Student: Here is a 63-residue minibinder against norbelladine O-methyltransferase from a flowering plant.

Target: MANPDRFINKCLLQSEGLLQITAIDVDRSNYKIGLPFIQKAGVEGKIKFIESEALPVLDKLAQEMNEDEMFDFAFVDADKENYNNYHEKLLMIVKIGGLILYDNTLWFGSIATPMNPDMPKDFNEARESIIKFNKELAADPRIELCQVCIGDGLTICRRVA

Starting design: PLFLPESHSIYIFRFKNRPKPDDSPEERRRIIARNYAEAFPFVPLFMFASSLAQFQKALEKLQ

Folding the sequences together gives this model.
């Protein structure tokens, strides 16, 4: 290998490095708000952005996926009522041994307490969706899971089947 | 105290430097650890960007 510093710099400046990211969001403006930080970090070339609802993209990937080109890692920070739907599709495209991370799985701690009818409807709907999702994950033999108390809860799933 | 998350983001990652079948168990673990060390910093970056987007939308509502 040539000069290690030169190799590291090349990877940081080019999309052909060690990592490729597909970013899916229904609203490009959400991506644009973070884009200056992505650009300052020098990693914009690693990211392909797709403005779409996620399920159609995941379905297309699952239908067209070559087994040799499965993904290694996924991070889900999306609508909570669809987490179980995303899970089913991601298990079709993330390789065995790969990771799937779900954000906001403690939902401000509300999942550990009785429902509060004074909270907004949307808050309580997400709370119920997360409670149901967490139960389904705990019973899913296709994955091993760990939940970390970072932010509003981060669940790490490792695909084992 | 009412917060409505509008997150709709999924990020999927592919590593170019995957362990080879003939790599030792220790070398396989080293390659995997390096790949995730490169990938994991994107998680807090994307979480921060999502929070920024939600905050920006909330400010626009106040105007």

How does it sit?

Tutor: Binder residues 9 to 15 form a strand, hydrogen-bonded between two target strands, roughly 20 to 24 and 72 to 77. The binder's helix covers a hydrophobic surface that includes the target's I21, F37, F73 and F75. All structures and binding outcomes here are computed, not measured.

Student: What do the binder swaps S9T, Y36F and S51R do?

Tutor: Together they are expected to hurt. T9 keeps its hydrogen bonds to target D25 and D77, and R51 only grazes the target. F36 lacks the hydroxyl that bonded to target D72's backbone, and K16 loses a backbone bond to target L18. No single cause stands out.

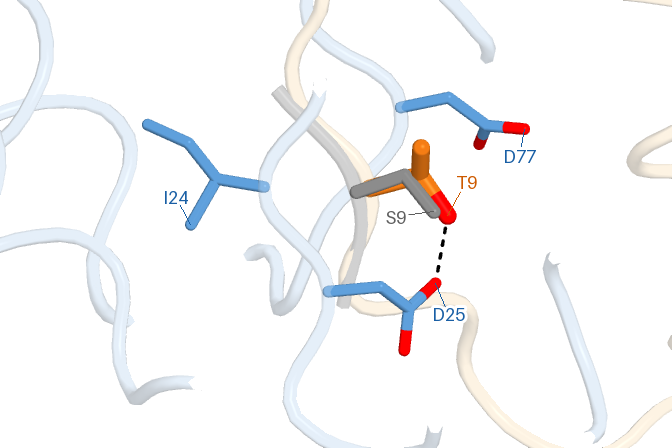
S9T beside target I24, D25 and D77, with the old side chain gray, the new one orange and the target's residues blue. Here and below, any dashes link polar atoms that lie close in one sampled model; the description keeps to bonds found in a majority of the models.

Student: And S9T with I10V?

Tutor: A predicted loss. I10 lay against target A54, V76 and Y86, and valine is one carbon smaller. The variant cannot be placed reliably, so contacts offer no explanation.

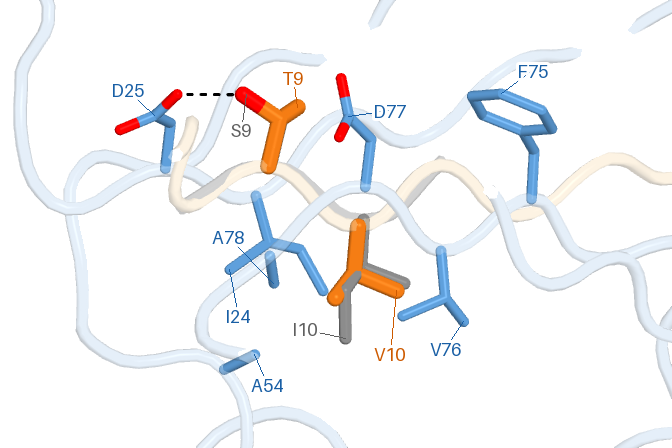
I10V and S9T near target I24, D25, A54 and V76.

Student: S9T, I12V and R14E?

Tutor: Far inferior by the score, with no dependable placement. I12 touched target T22, F71 and A74, while R14 bonded to target E69's backbone. Glutamate there might be repelled by that acidic stretch.

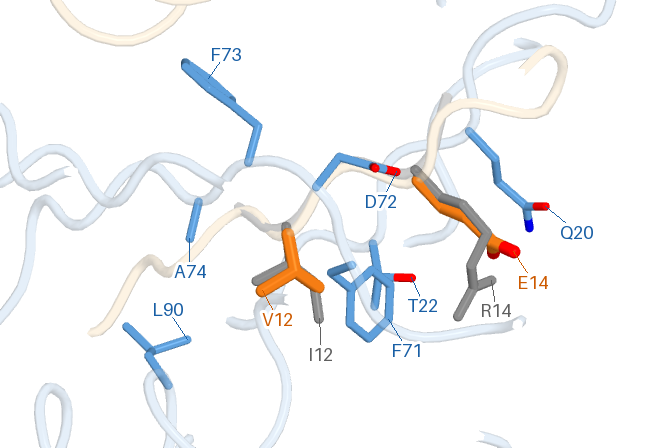
I12V and R14E near target Q20, T22, F71 and A74.

Student: What about F3Y, R14P and L45P?

Tutor: A large predicted loss, and the binding mode is uncertain. F3 touched target F108, and L45 brushed F37 and I38. Proline has no backbone NH, so it could disrupt both the binder's helix and residue 14's pairing with target Q20.

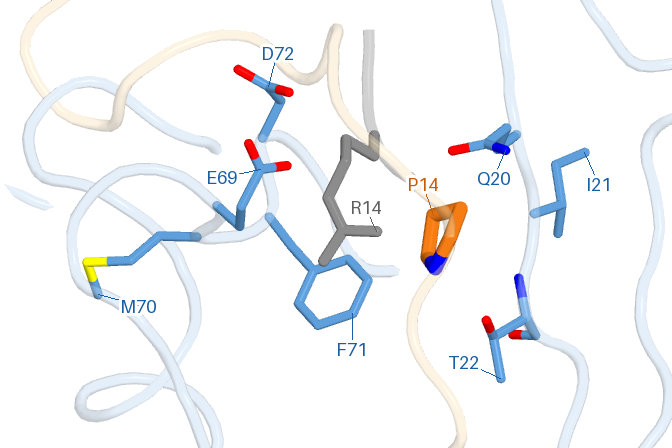
R14P laid onto the earlier pose, near target Q20, E69 and F71.

Student: P1L, S7L and K16L?

Tutor: These are expected to help, and they enter the parent sequence. L1 reaches target P120, and L7 keeps its backbone bond to D79. L16 adds target G17 and L19 to lysine's contacts with L18 and Q20. Extra hydrophobic contact may contribute, though no swap is isolated.

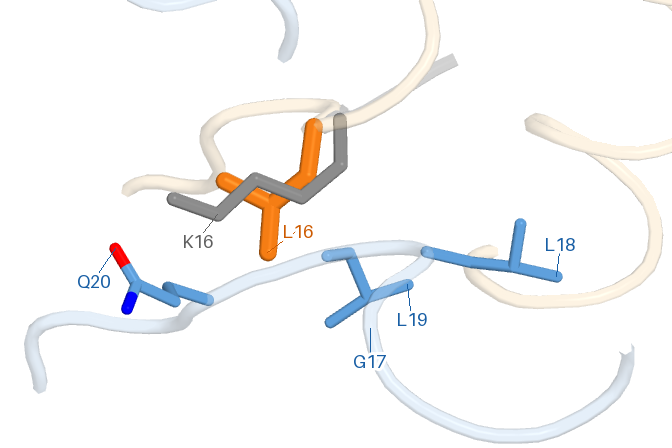
K16L among target G17, L18, L19 and Q20.

Student: Next, F15R, F40Y and L52A?

Tutor: Expected to hurt badly, leaving no trustworthy model. F15 lay against target D72, F40 against F73 and L99, and L52 against I33 and F37. Each swap adds polarity or removes bulk, which may weaken that packing.

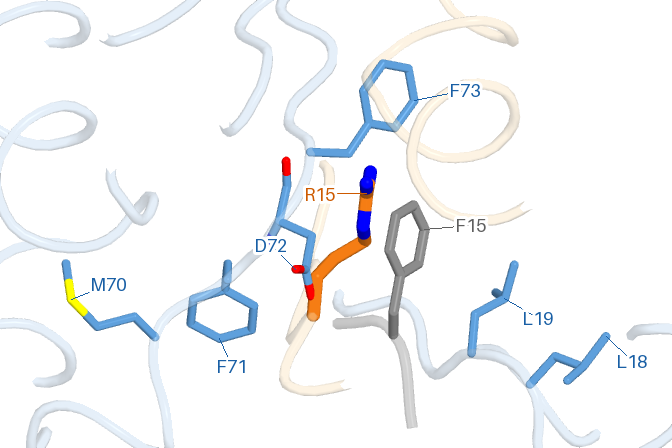
F15R laid onto the earlier pose, near target L19, D72 and F73.

Student: F42I and S50K?

Tutor: Level by the score, so the parent sequence stays. I42 touches target L19, I21 and V43, as phenylalanine did. K50 trades serine's hydrogen bond to target D77 for a salt bridge and bonds to N104, but nearby K80 may offset this by repulsion.

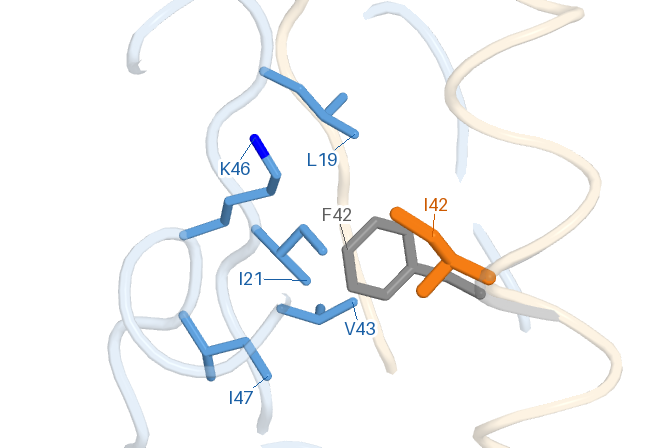
F42I beside target L19, I21 and V43.

Student: R18Y, Y36H and L52I?

Tutor: That set is inferior by the score. H36 and I52 keep their predecessors' contacts. Y18 still bonds to target D68, but gives up arginine's backbone bond to M70 and salt bridge with D72, a plausible cost.

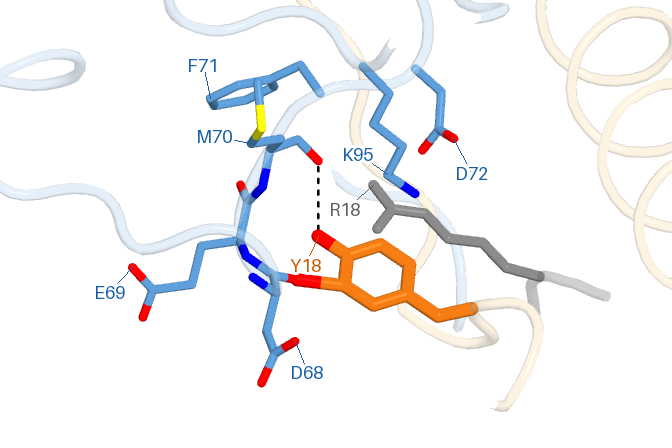
R18Y near target D68, M70, D72 and K95.

Student: How about H8Y, F15K and L52F?

Tutor: The predicted loss is large, and the placement unresolved. H8 sat against target V26 and D79, and L52 against I33 and F37, where larger rings might crowd. F15 again becomes charged, but blame cannot be assigned.

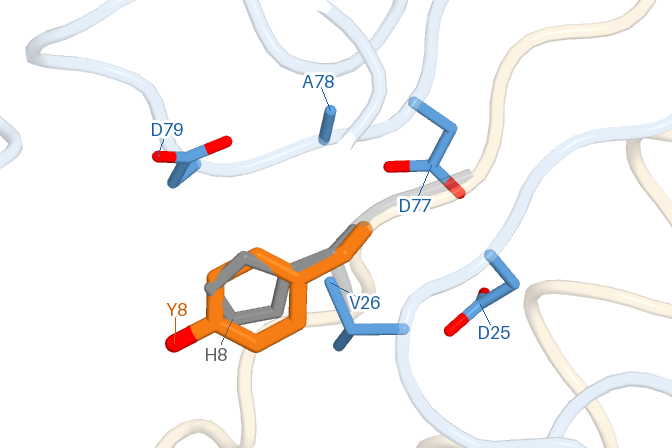
H8Y near target D25, V26 and D79.

Student: S9T and I10V again, on the current parent sequence?

Tutor: This time a predicted gain, and both are kept. T9 adds close contact with target D25 to its hydrogen bond, and V10 retains A54, V76 and Y86. Both residues are beta-branched, which suits a strand. The pair's earlier loss suggests that its effect depends on the surrounding sequence.

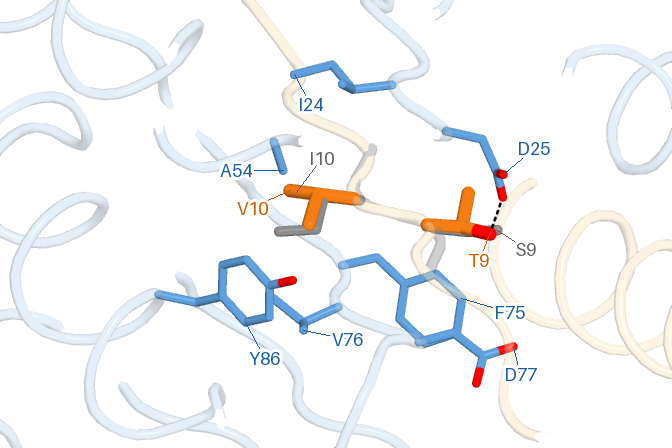
I10V and S9T beside target D25, A54, V76 and Y86.

Student: L2I, R14E and S50G?

Tutor: They are expected to hurt greatly, and no reliable complex emerges. L2 had no stable contact, S50 bonded to target D77, and R14 lay on target L12 and F71. Every step replacing R14 has fared badly, although always alongside other swaps.

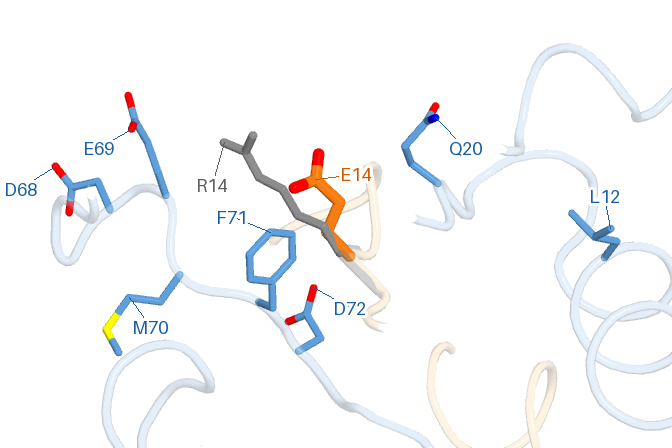
R14E near target Q20, E69, F71 and D72.

Student: L45R with A49V?

Tutor: Much inferior by the score. The binder shifts, R45 loses leucine's contact with target I38, and V49 loses alanine's light touch on I33 and G34. Charge or added bulk may fit poorly against this target helix.

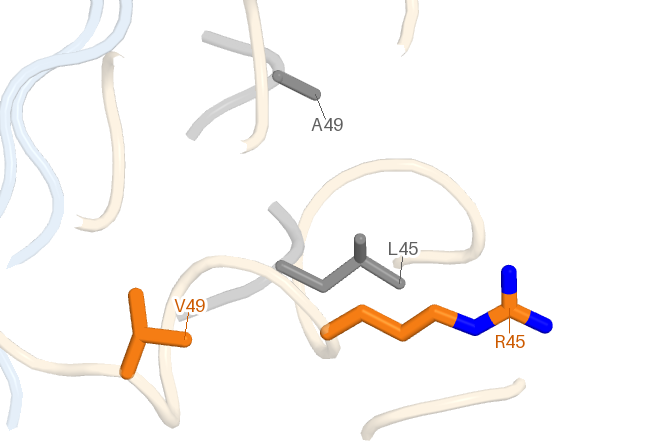
L45R and A49V, with the old binder laid onto the new pose and no target residue close enough to draw.

Student: R18Y with M47I?

Tutor: A large predicted loss. I47 touches target F75, as methionine did. Y18 hydrogen-bonds to target D72 and K95, but the salt bridge and the bonds to the D68 and M70 backbones disappear. Both losses with R18Y suggest that arginine suits this acidic patch.

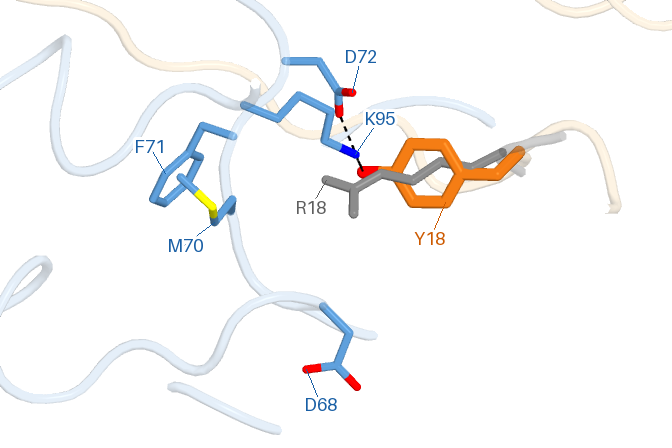
R18Y near target D68, M70, D72 and K95.

Student: Y36F and P41A?

Tutor: The pair is superior by the score and carries forward. F36 keeps target F73 and L99, and in this parent sequence tyrosine had no hydrogen bond to lose. Residue 41 makes no lasting contact before or after, but alanine may steady the helix. Elsewhere, binder E6 gains a salt bridge with target K80.

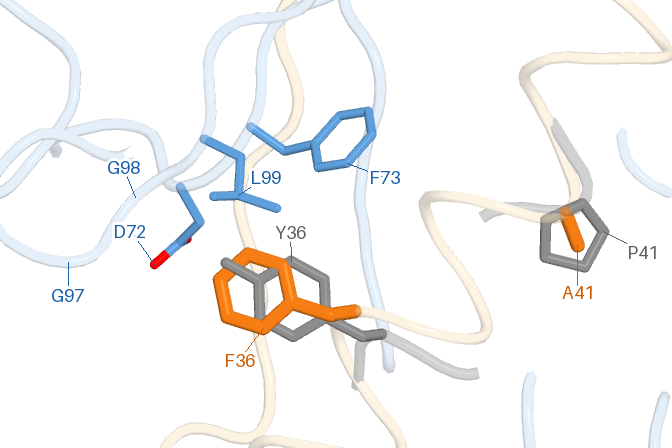
Y36F and P41A, with target D72, F73 and L99.

Student: What if V10I and L16K restore two original residues?

Tutor: No clear change is predicted, and neither is kept. I10 has valine's contacts, while K16 exchanges target L19 for Q20 and keeps the backbone bond to L18. Neither position seems decisive here.

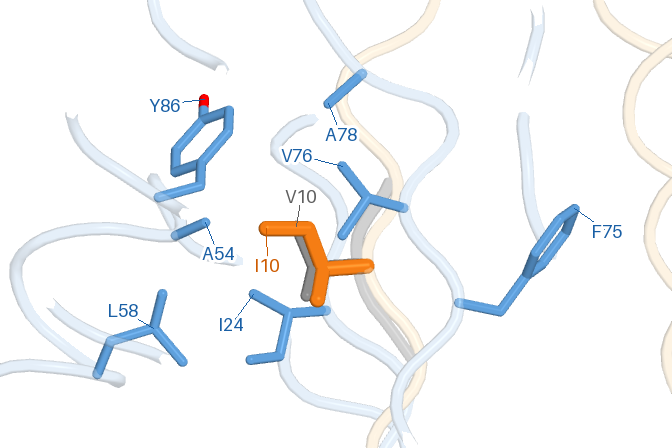
V10I beside target I24, A54, V76 and Y86.

Student: I12F, F36R and F42W?

Tutor: Far inferior by the score. F12 adds target I24, L61 and A74, and W42 adds K46 and I47, but more contact need not mean a better fit. R36 bonds to target G97's backbone, yet leaves F73 and approaches the positive R158. Crowding or repulsion could be responsible.

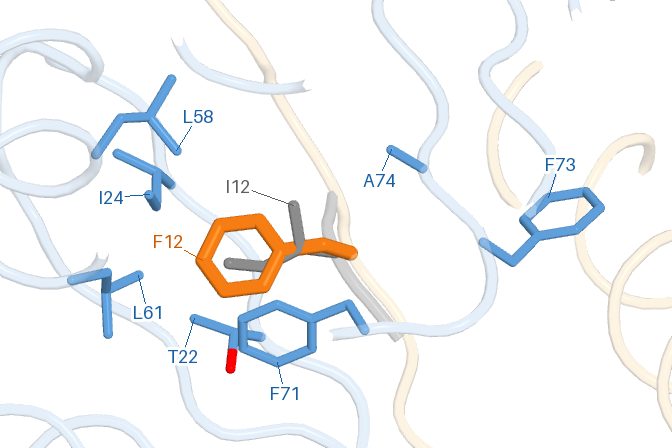
I12F among target T22, I24, L58, L61 and F71.

Student: E6Q, S50G and L59E?

Tutor: A predicted gain, so all three join the parent sequence. Q6 trades the salt bridge with target K80 for a hydrogen bond to E81, keeping its bond to K80's backbone. G50 gives up the hydrogen bond to target D77, and residue 59 has no stable contact either way. These contacts don't settle why it improves.

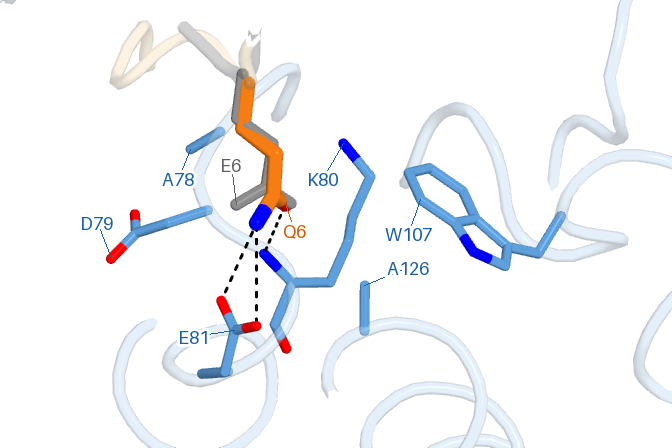
E6Q near target D79, K80 and E81.

Student: L2I and Q6E?

Tutor: About even by the score, so they are not adopted. Residue 2 still has no regular partner. E6 loses the hydrogen bond to target E81 and sits near its like charge, apparently at little cost. Glutamine alone therefore probably doesn't explain the previous gain.

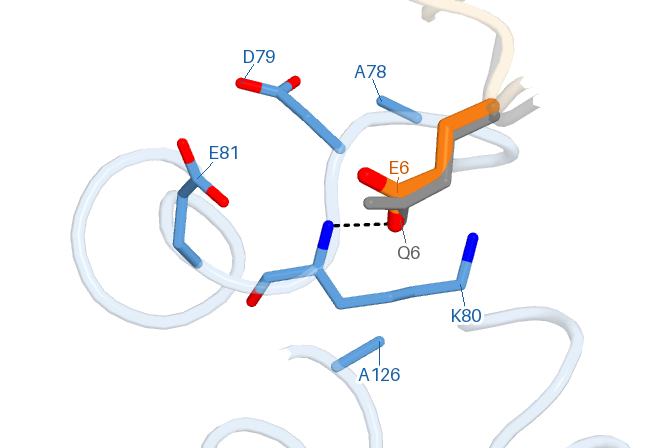
Q6E near target D79, K80 and E81.

Student: Which design comes out best?

Tutor: The one carrying P1L, E6Q, S7L, S9T, I10V, K16L, Y36F, P41A, S50G and L59E. It is far superior to the start by the score, with a confidently predicted interface.

Final design: LLFLPQLHTVYIFRFLNRPKPDDSPEERRRIIARNFAEAFAFVPLFMFAGSLAQFQKAEEKLQ

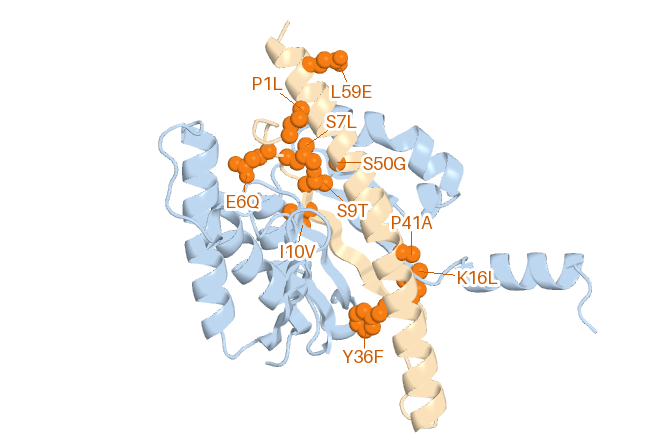
The final complex, target pale blue and binder pale orange, with side chains that differ from the start as orange spheres.

Student: So what does this target want from a binder?

Tutor: The predictions favor a strand at binder positions 9 to 15, paired with target strands on both sides. Along it they favor threonine at 9 beside target D25, valine or isoleucine at 10, isoleucine at 12, and aromatics at 11, 13 and 15 over target L19, I21, F73 and F75. Arginines at 14 and 18 suit the acidic target stretch from D68 to D72.

On the binder's helix, they favor hydrophobic side chains at 36, 40, 42, 43, 46 and 47 over the target's strands, and at 45, 48 and 52 against target I33, F37 and I38. Binder positions 6, 16 and 50 look more tolerant.

They disfavor replacing either arginine, putting charge at 15, 36 or 45, adding prolines to the strand or helix, and enlarging 12 and 42 together. Every step combines swaps, so these single-position preferences remain inferences.